User: My target is an organic solvent tolerance-like N-terminal domain-containing protein from Chryseobacterium. Where does my 63-residue minibinder sit on it?

Target sequence: MKKFLQITAVAVLLCTSQTAFSQEKNPASKKNIFNISGKSSSRNLNEKTIVYHDEVSFTSENITFDHADKVVMYENLGTLKIYNCKNLKIINVKTLEKPAKKENDYITYNYKENTLVL

Starting binder sequence: NEEKEKFKRKVKKLAKKYPDIEAELYDKENYGGAIALFRRKGKDTFLFSLEQLDEFIDEVLNQ

The two are predicted to dock like this:
């Protein structure tokens, strides 16, 4: 049993190239490039935020979603607060957290770290 | 520095072909790792490397 588990673990590590599978072999969340659009947006240069309003969609190789009511981008932190999105697809994230109790009306995605908190 | 000048030249060429593109160059330290923002037809595209510029150009041509 132990030797079979060792072999399995080694095979998994070799296949995953260290983390989760091969999908993270390009550790840069390999393509940070993303686009985001809504019916309107506003930018606060002092706070370094962009707020996207109404039918907000987000496309990347890591996650996608559409029809969010609002998305607040904190440019200096690289985070998005995502309000009431639909069709969230989690394709390749470094860290996925799902709190046992949801206390906020938003999901958080950090595109710098590729971290998603539901 | 050569990479920045190559990027600027590509942006100039792109702006001539698609004059409705707005482009902003970033300092990496202040923008979560992004190096540029492109805005066209209500869509904001954030780039993190010069290699991604070619991908963005392909997307623009396909639209």
């Amino acid at each position: 049993m132990k030797k079979f588990l060792q072999i399995t673990a080694v095979a998994v590590l070799l296949c995953t190239s260290q983390t989760a599978f091969s999908q993270e072999k390009n550790p840069a969340s390999k393509k940070n490039i993303f686009n985001i659009s809504g019916k309107s947006s506003s930018r606060n240069l002092n706070e370094k935020t962009i707020v996207y309003h109404d039918e907000v969609s987000f496309t990347s190789e890591n996650i996608t979603f559409d029809h969010a009511d609002k998305v607040v981008m904190y440019e200096n932190l690289g985070t998005l607060k995502i309000y009431n999105c639909k069709n969230l697809k989690i394709i390749n994230v470094k860290t996925l957290e799902k709190p046992a109790k949801k206390e906020n009306d938003y999901i958080t995605y950090n595109y710098k770290e590729n971290t998603l908190v539901l | 520095n050569e990479e920045k000048e190559k990027f600027k030249r590509k942006v100039k060429k792109l702006a001539k072909k698609y004059p409705d593109i707005e482009a902003e160059l970033y300092d990496k330290e202040n923008y979560g790792g992004a190096i540029a923002l492109f805005r066209r037809k209500g869509k904001d595209t954030f780039l993190f490397s010069l290699e991604q510029l070619d991908e963005f150009i392909d997307e623009v041509l396909n639209q």

Expert: The binder's third strand pairs with the target strand running from Ile33 to Ser37. Binder Phe46 rests against target Phe34, Ile36 and Met73, while a binder loop reaches target Glu75, and binder Glu24 forms a salt bridge with target Arg43. All structures and effects discussed here are computed predictions, untested by experiment. Each mutant is built on and compared with the incumbent, the best design so far.

User: What does D44V do?

Expert: Binder Asp44 pairs its backbone with target Ile36, and both hydrogen-bonds to and lies against target Tyr52. The mutant is predicted to bind much more weakly, with no reliable placement on the target. Valine's side chain cannot hydrogen-bond, so losing the polar link to Tyr52 is a likely cause. The starting design remains the incumbent.

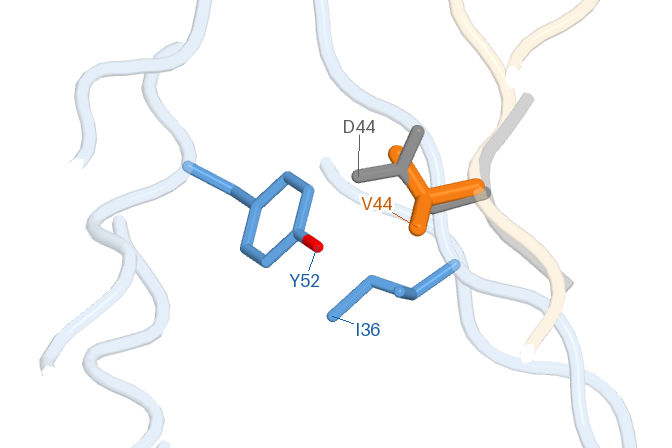
D44V is overlaid on the earlier pose, with the old side chain gray, the new one orange, and target Ile36 and Tyr52 blue. Dashes in these pictures mark polar contacts in a single prediction; only those that persist from model to model count as bonds in the text.

User: What about F48K?

Expert: Binder Phe48, in the loop after the third strand, touches target Asn32, Ile33, Phe34 and Tyr111. With lysine, the design is predicted to bind more tightly and becomes the incumbent. Lys48 still contacts Asn32 and Phe34, and adds a backbone pairing with Asn32 and a hydrogen bond to the Tyr111 backbone. The binder also shifts: among other changes, its Thr45 leaves target Ile33 to hydrogen-bond with target Asn35, and its Tyr26 loses a hydrogen bond to target Arg43. Extending the hydrogen bonding along the strand probably outweighs the losses.

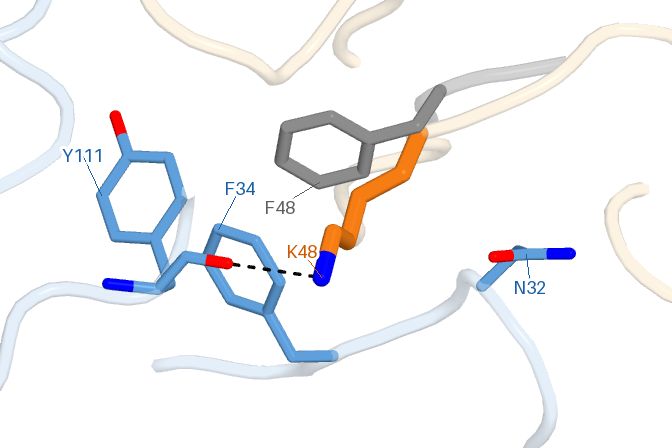
F48K is shown with target Asn32, Phe34 and Tyr111, the old binder overlaid on the new pose.

User: How does F56N fare?

Expert: Binder Phe56, in the second helix, leans on target Ile33. This mutant is predicted to bind far more weakly, and its position becomes uncertain. Small, polar asparagine may remove hydrophobic support from the interface or the binder's own fold. Phe56 stays.

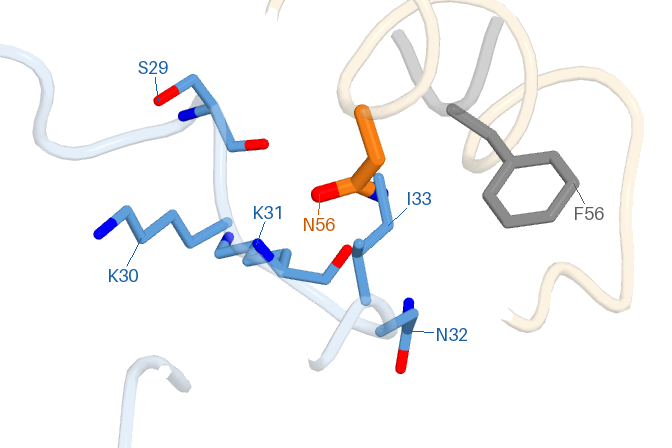
F56N is overlaid on the earlier pose beside target Ser29 through Ile33.

User: And Y31S?

Expert: Binder Tyr31, in a loop, only grazes target Glu75 and Asn76. Much weaker binding is predicted, without a dependable pose, so serine is not kept. Such light contacts hardly explain the drop, though serine might leave the loop too flexible.

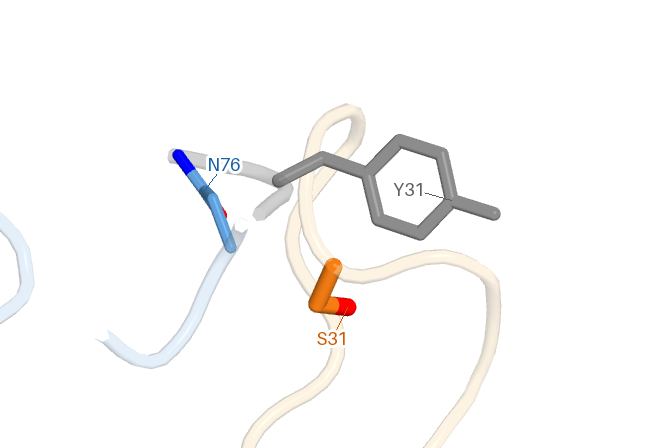
Y31S is shown beside target Asn76.

User: What happens with Y31P+I35L?

Expert: Binder Tyr31 has those same glancing contacts, and Ile35, in the binder's second strand, has no lasting target contact. The pair is predicted to bind more tightly, and both replacements carry forward. In a shifted pose, Pro31 sits against target Asn76 and hydrogen-bonds through its backbone to target Lys112. Binder Gly32 switches its backbone partner from target Glu75 to Asn76. Proline may hold the loop in a suitable shape, but neither replacement appears alone, so the credit cannot be assigned.

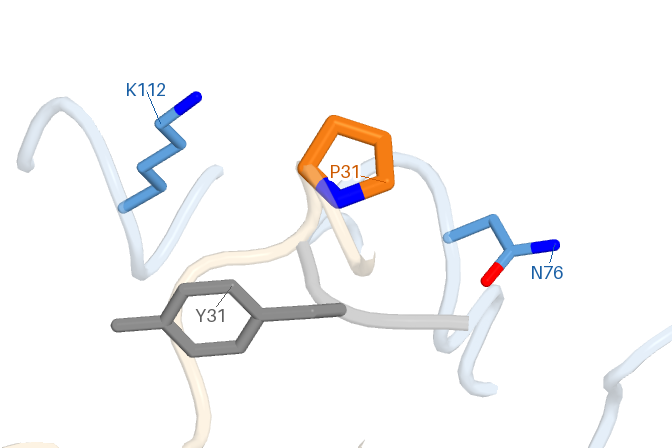
Y31P is shown with target Asn76 and Lys112, the old binder overlaid on the new pose.

User: What does K43G change?

Expert: Binder Lys43, on the third strand, lies against target Asn35 and Ser37. The glycine mutant is predicted to bind more tightly and takes over as incumbent. Gly43 only brushes target Ile36 and Ser37, so added contact does not explain the gain. Perhaps dropping the side chain lets the strands settle together more easily.

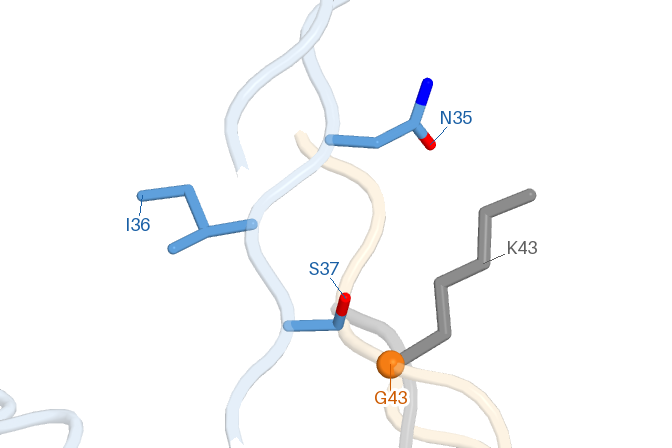
K43G is shown with target Asn35, Ile36 and Ser37.

User: How about D54E?

Expert: Binder Asp54, in the second helix, makes no persistent target contact. The mutant is predicted to bind much more weakly and is set aside. Glutamate keeps the charge and likewise stays off the target, so the contacts leave this unexplained.

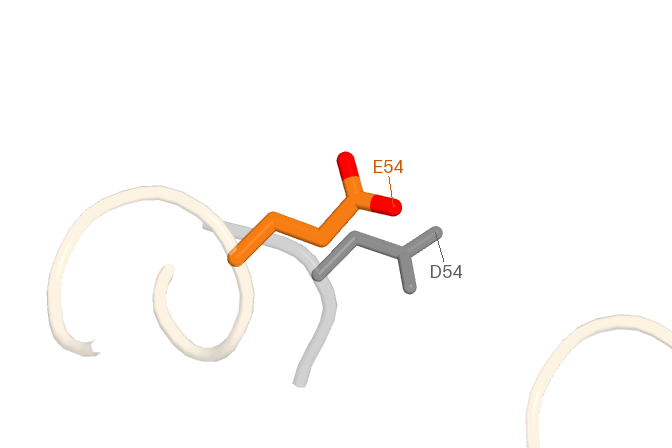
D54E is shown with no target residue close enough to draw.

User: And L47I+E59K?

Expert: Binder Leu47, on the third strand, touches target Ile33, while binder Glu59, in the second helix, lies against target Lys30 and forms a salt bridge with it. Predicted binding is far weaker, and the incumbent stands. Ile47 still meets Ile33, but Lys59 loses Lys30, and a shift brings binder Arg39 near the similarly positive target Arg43. Poorer electrostatics is a plausible cause, though this pair cannot apportion the blame.

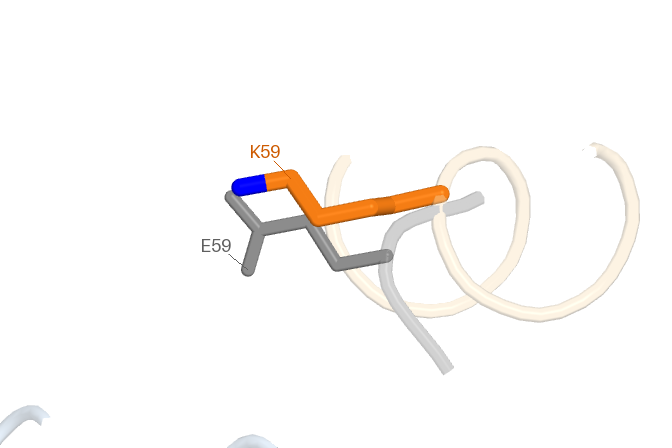
E59K is shown with the old binder overlaid on the new pose and no target residue within drawing range.

User: What about E59K alone?

Expert: Binder Glu59 again starts out paired with target Lys30. This mutant is predicted to bind more weakly, so glutamate stays. Lys59 has no steady partner, and the pose shifts, with binder Thr45 now resting on target Asn35. The lost salt bridge probably explains the decline, and the steeper fall with L47I suggests that isoleucine adds a cost of its own.

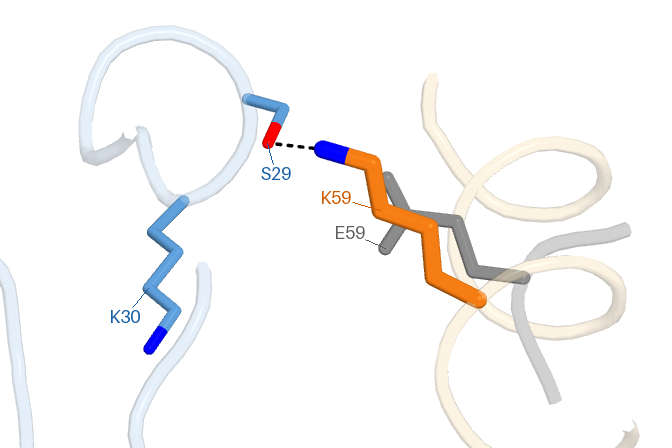
E59K is shown with target Ser29 and Lys30.

User: How does P31E compare?

Expert: Binder Pro31 contacts target Asn76 and Lys112. With glutamate, the design is expected to bind much more weakly and cannot be placed reliably. Proline is retained. A negative charge might seem suited to Lys112, but that hydrogen bond uses the binder's backbone, so loop shape likely matters more than charge.

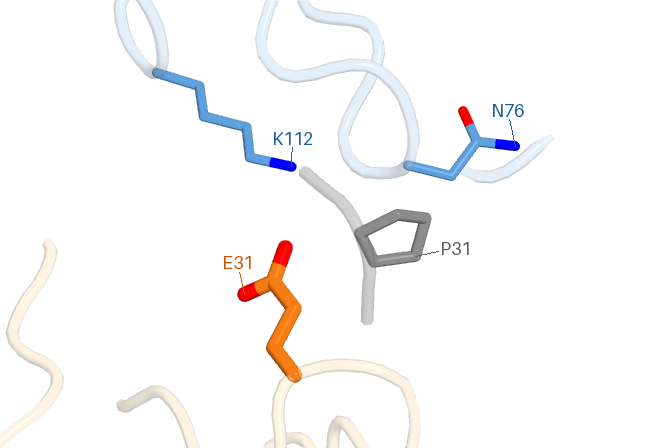
P31E is overlaid on the earlier pose beside target Asn76 and Lys112.

User: What does Y18R do?

Expert: Binder Tyr18 occupies a loop with no regular target contact. The predictions have this mutant binding far more weakly, and it is dropped. Arg18 does not engage the target either, so any explanation, such as a disturbed binder fold, is indirect.

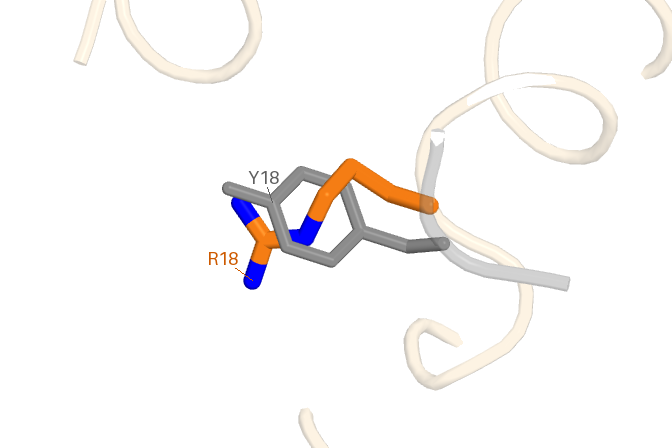
Y18R is shown with the old binder overlaid on the new pose and no target residue near enough to draw.

User: And G43L?

Expert: Binder Gly43 lightly touches target Ile36 and Ser37. The leucine mutant is predicted to bind much more weakly, so glycine remains. Leu43 merely skims target Asn35, Ile36 and Ser37. Since glycine also outperforms lysine, this spot appears to favor minimal bulk or backbone freedom.

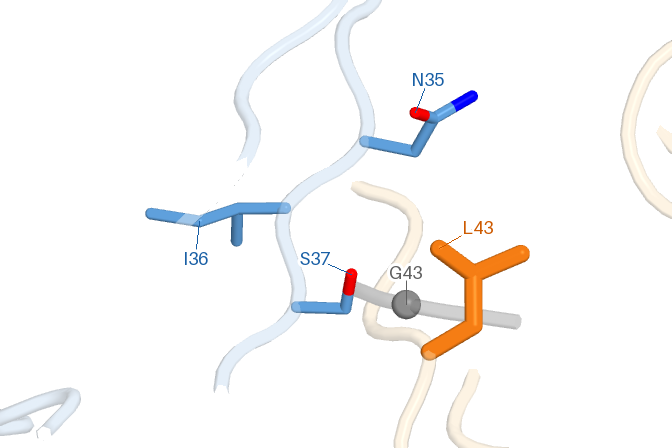
G43L is shown with target Asn35, Ile36 and Ser37.

User: What happens with S49T?

Expert: Binder Ser49, in the loop after the third strand, nestles against target Asn32. Binding is predicted to weaken sharply, and serine is kept. Thr49 loses that contact, binder Gly32 loses its backbone bond to target Asn76, and binder Phe46 comes off target Ile50. The extra methyl group may disturb how the whole binder sits.

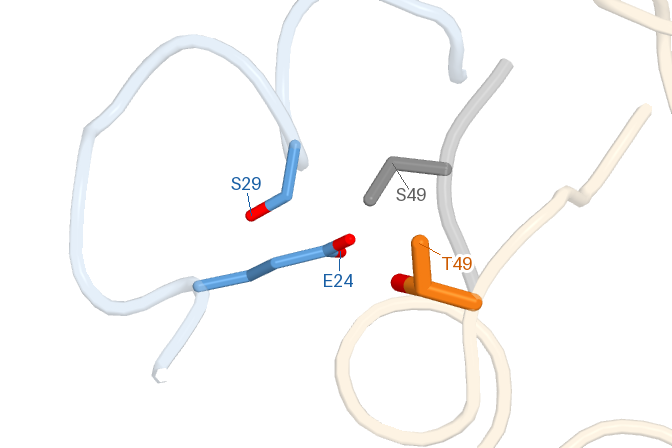
S49T is shown with target Glu24 and Ser29, the old binder overlaid on the new pose.

User: How about E29P+E59K?

Expert: Binder Glu29, in a loop, has no stable target contact, while binder Glu59 pairs with target Lys30. This mutant is predicted to bind far more weakly, with no trustworthy pose, and neither replacement is kept. The loss exceeds that of E59K alone, suggesting that proline here distorts the loop.

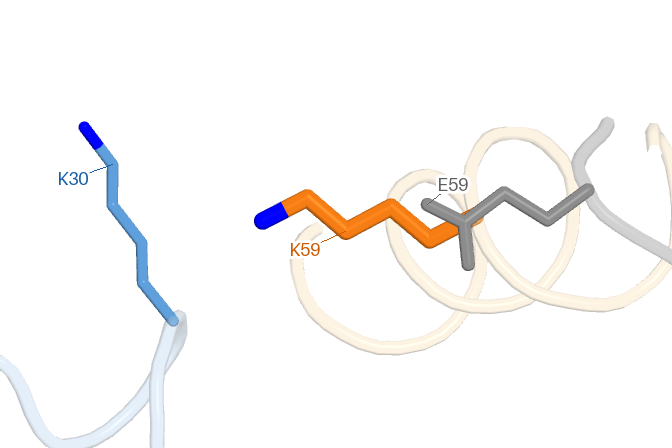
E59K is shown beside target Lys30.

User: And F56Y+E59K?

Expert: In this incumbent, binder Phe56 no longer touches the target consistently, and Glu59 holds its salt bridge to target Lys30. The pair is predicted to bind more weakly and is not adopted. Neither new residue keeps a target contact. The decline resembles that of E59K alone, so tyrosine may be tolerated where asparagine is not, perhaps because it preserves the aromatic ring.

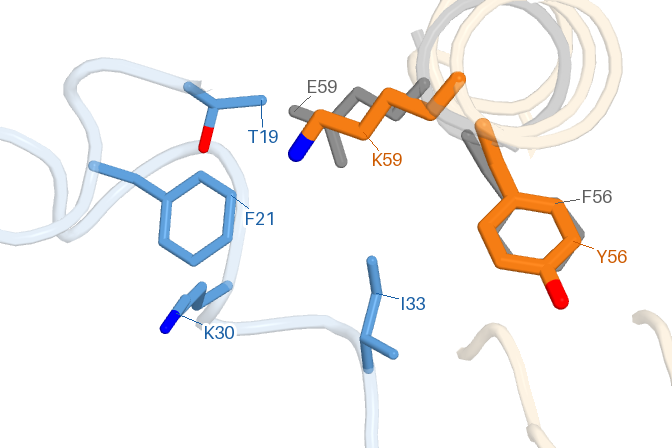
F56Y+E59K is shown with target Thr19, Phe21, Lys30 and Ile33.

User: What does F7I change?

Expert: Binder Phe7, in the first helix, has no sustained target contact. Weaker binding is predicted, leaving the incumbent in place. Ile7 also stays off the target, so the contacts offer no reason, although the smaller side chain might loosen the binder's internal packing.

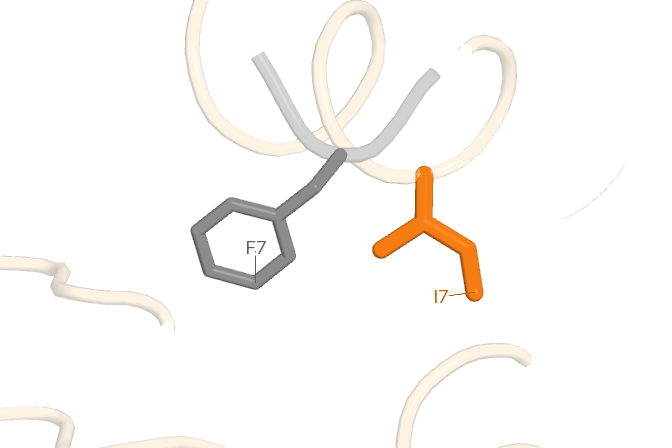
F7I is shown with the old binder overlaid on the new pose and no target residue in range.

User: How does L37K+E59Q fare?

Expert: Binder Leu37, on the second strand, grazes target Arg43 and Ile50, and binder Glu59 pairs with target Lys30. The mutant is expected to bind much more weakly, has no settled pose, and is discarded. Lysine could repel Arg43, and neutral glutamine cannot form the salt bridge, but their effects cannot be separated.

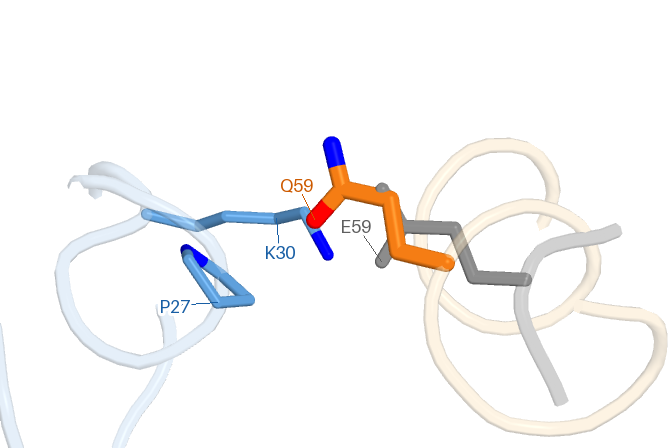
E59Q is overlaid on the earlier pose beside target Pro27 and Lys30.

User: What about K48F?

Expert: Binder Lys48 hydrogen-bonds to the backbones of target Asn32 and Tyr111, and lies against both residues and target Phe34. The reversion is predicted to bind far more weakly, with no reliable placement, so lysine stays. This agrees with F48K: the site seems to prefer a long side chain with a hydrogen-bonding tip to a nonpolar ring.

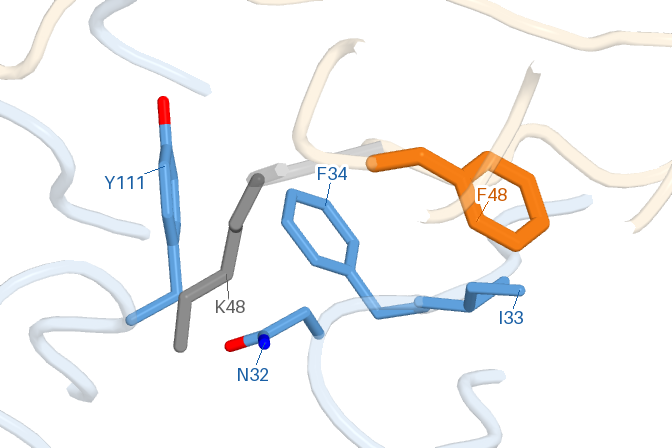
K48F is overlaid on the earlier pose beside target Asn32, Ile33, Phe34 and Tyr111.

User: And N30S?

Expert: Binder Asn30, in a loop, makes only faint contact with target Glu75 and Asn76. Much weaker binding is predicted, the pose becomes uncertain, and asparagine is retained. The contacts say little about why, but Asn30 may help shape the loop carrying binder Pro31 and Gly32.

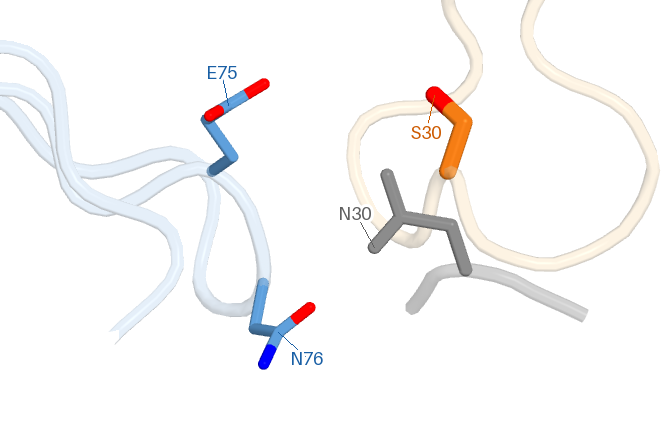
N30S is shown with target Glu75 and Asn76.

User: Which design comes out best overall?

Expert: The incumbent carrying Y31P+I35L+K43G+F48K, which is predicted to bind much more tightly than the starting design and has a confidently modelled interface.

Its sequence is: NEEKEKFKRKVKKLAKKYPDIEAELYDKENPGGALALFRRKGGDTFLKSLEQLDEFIDEVLNQ

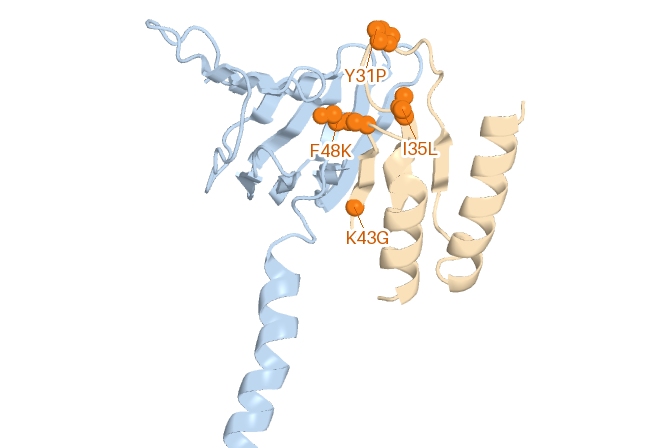
The final complex shows the target in pale blue and the binder in pale orange, with side chains that differ from the start as orange spheres.

User: What does this target want from a binder?

Expert: The predictions favor a binder that pairs its backbone with target Ile36, Phe34 and Asn32, here through binder positions 44, 46 and 48. Along that stretch they favor glycine at 43, aspartate at 44 for target Tyr52, lysine at 48 to reach the backbone of target Tyr111, and a small serine at 49. Binder Leu47 meets target Ile33, and binder Phe46 covers target Phe34, Ile36, Ile50 and Met73, though no mutant tests alternatives at 46.

Around that strand, they favor a negative charge at binder position 59 for target Lys30, and a loop with Asn30 and Pro31 facing target Asn76 and Lys112. Binder Glu24, Tyr26 and Arg39 add polar links to target Arg43, Glu75 and Ser41 respectively, also untested by replacement.

On the binder, the predictions disfavor bulk at 43, valine at 44, phenylalanine at 48, threonine at 49, lysine at 59, and serine or glutamate at 31. They also argue for keeping Phe7, Tyr18, Asp54 and an aromatic ring at 56, since even residues without a lasting target contact can affect modelled binding.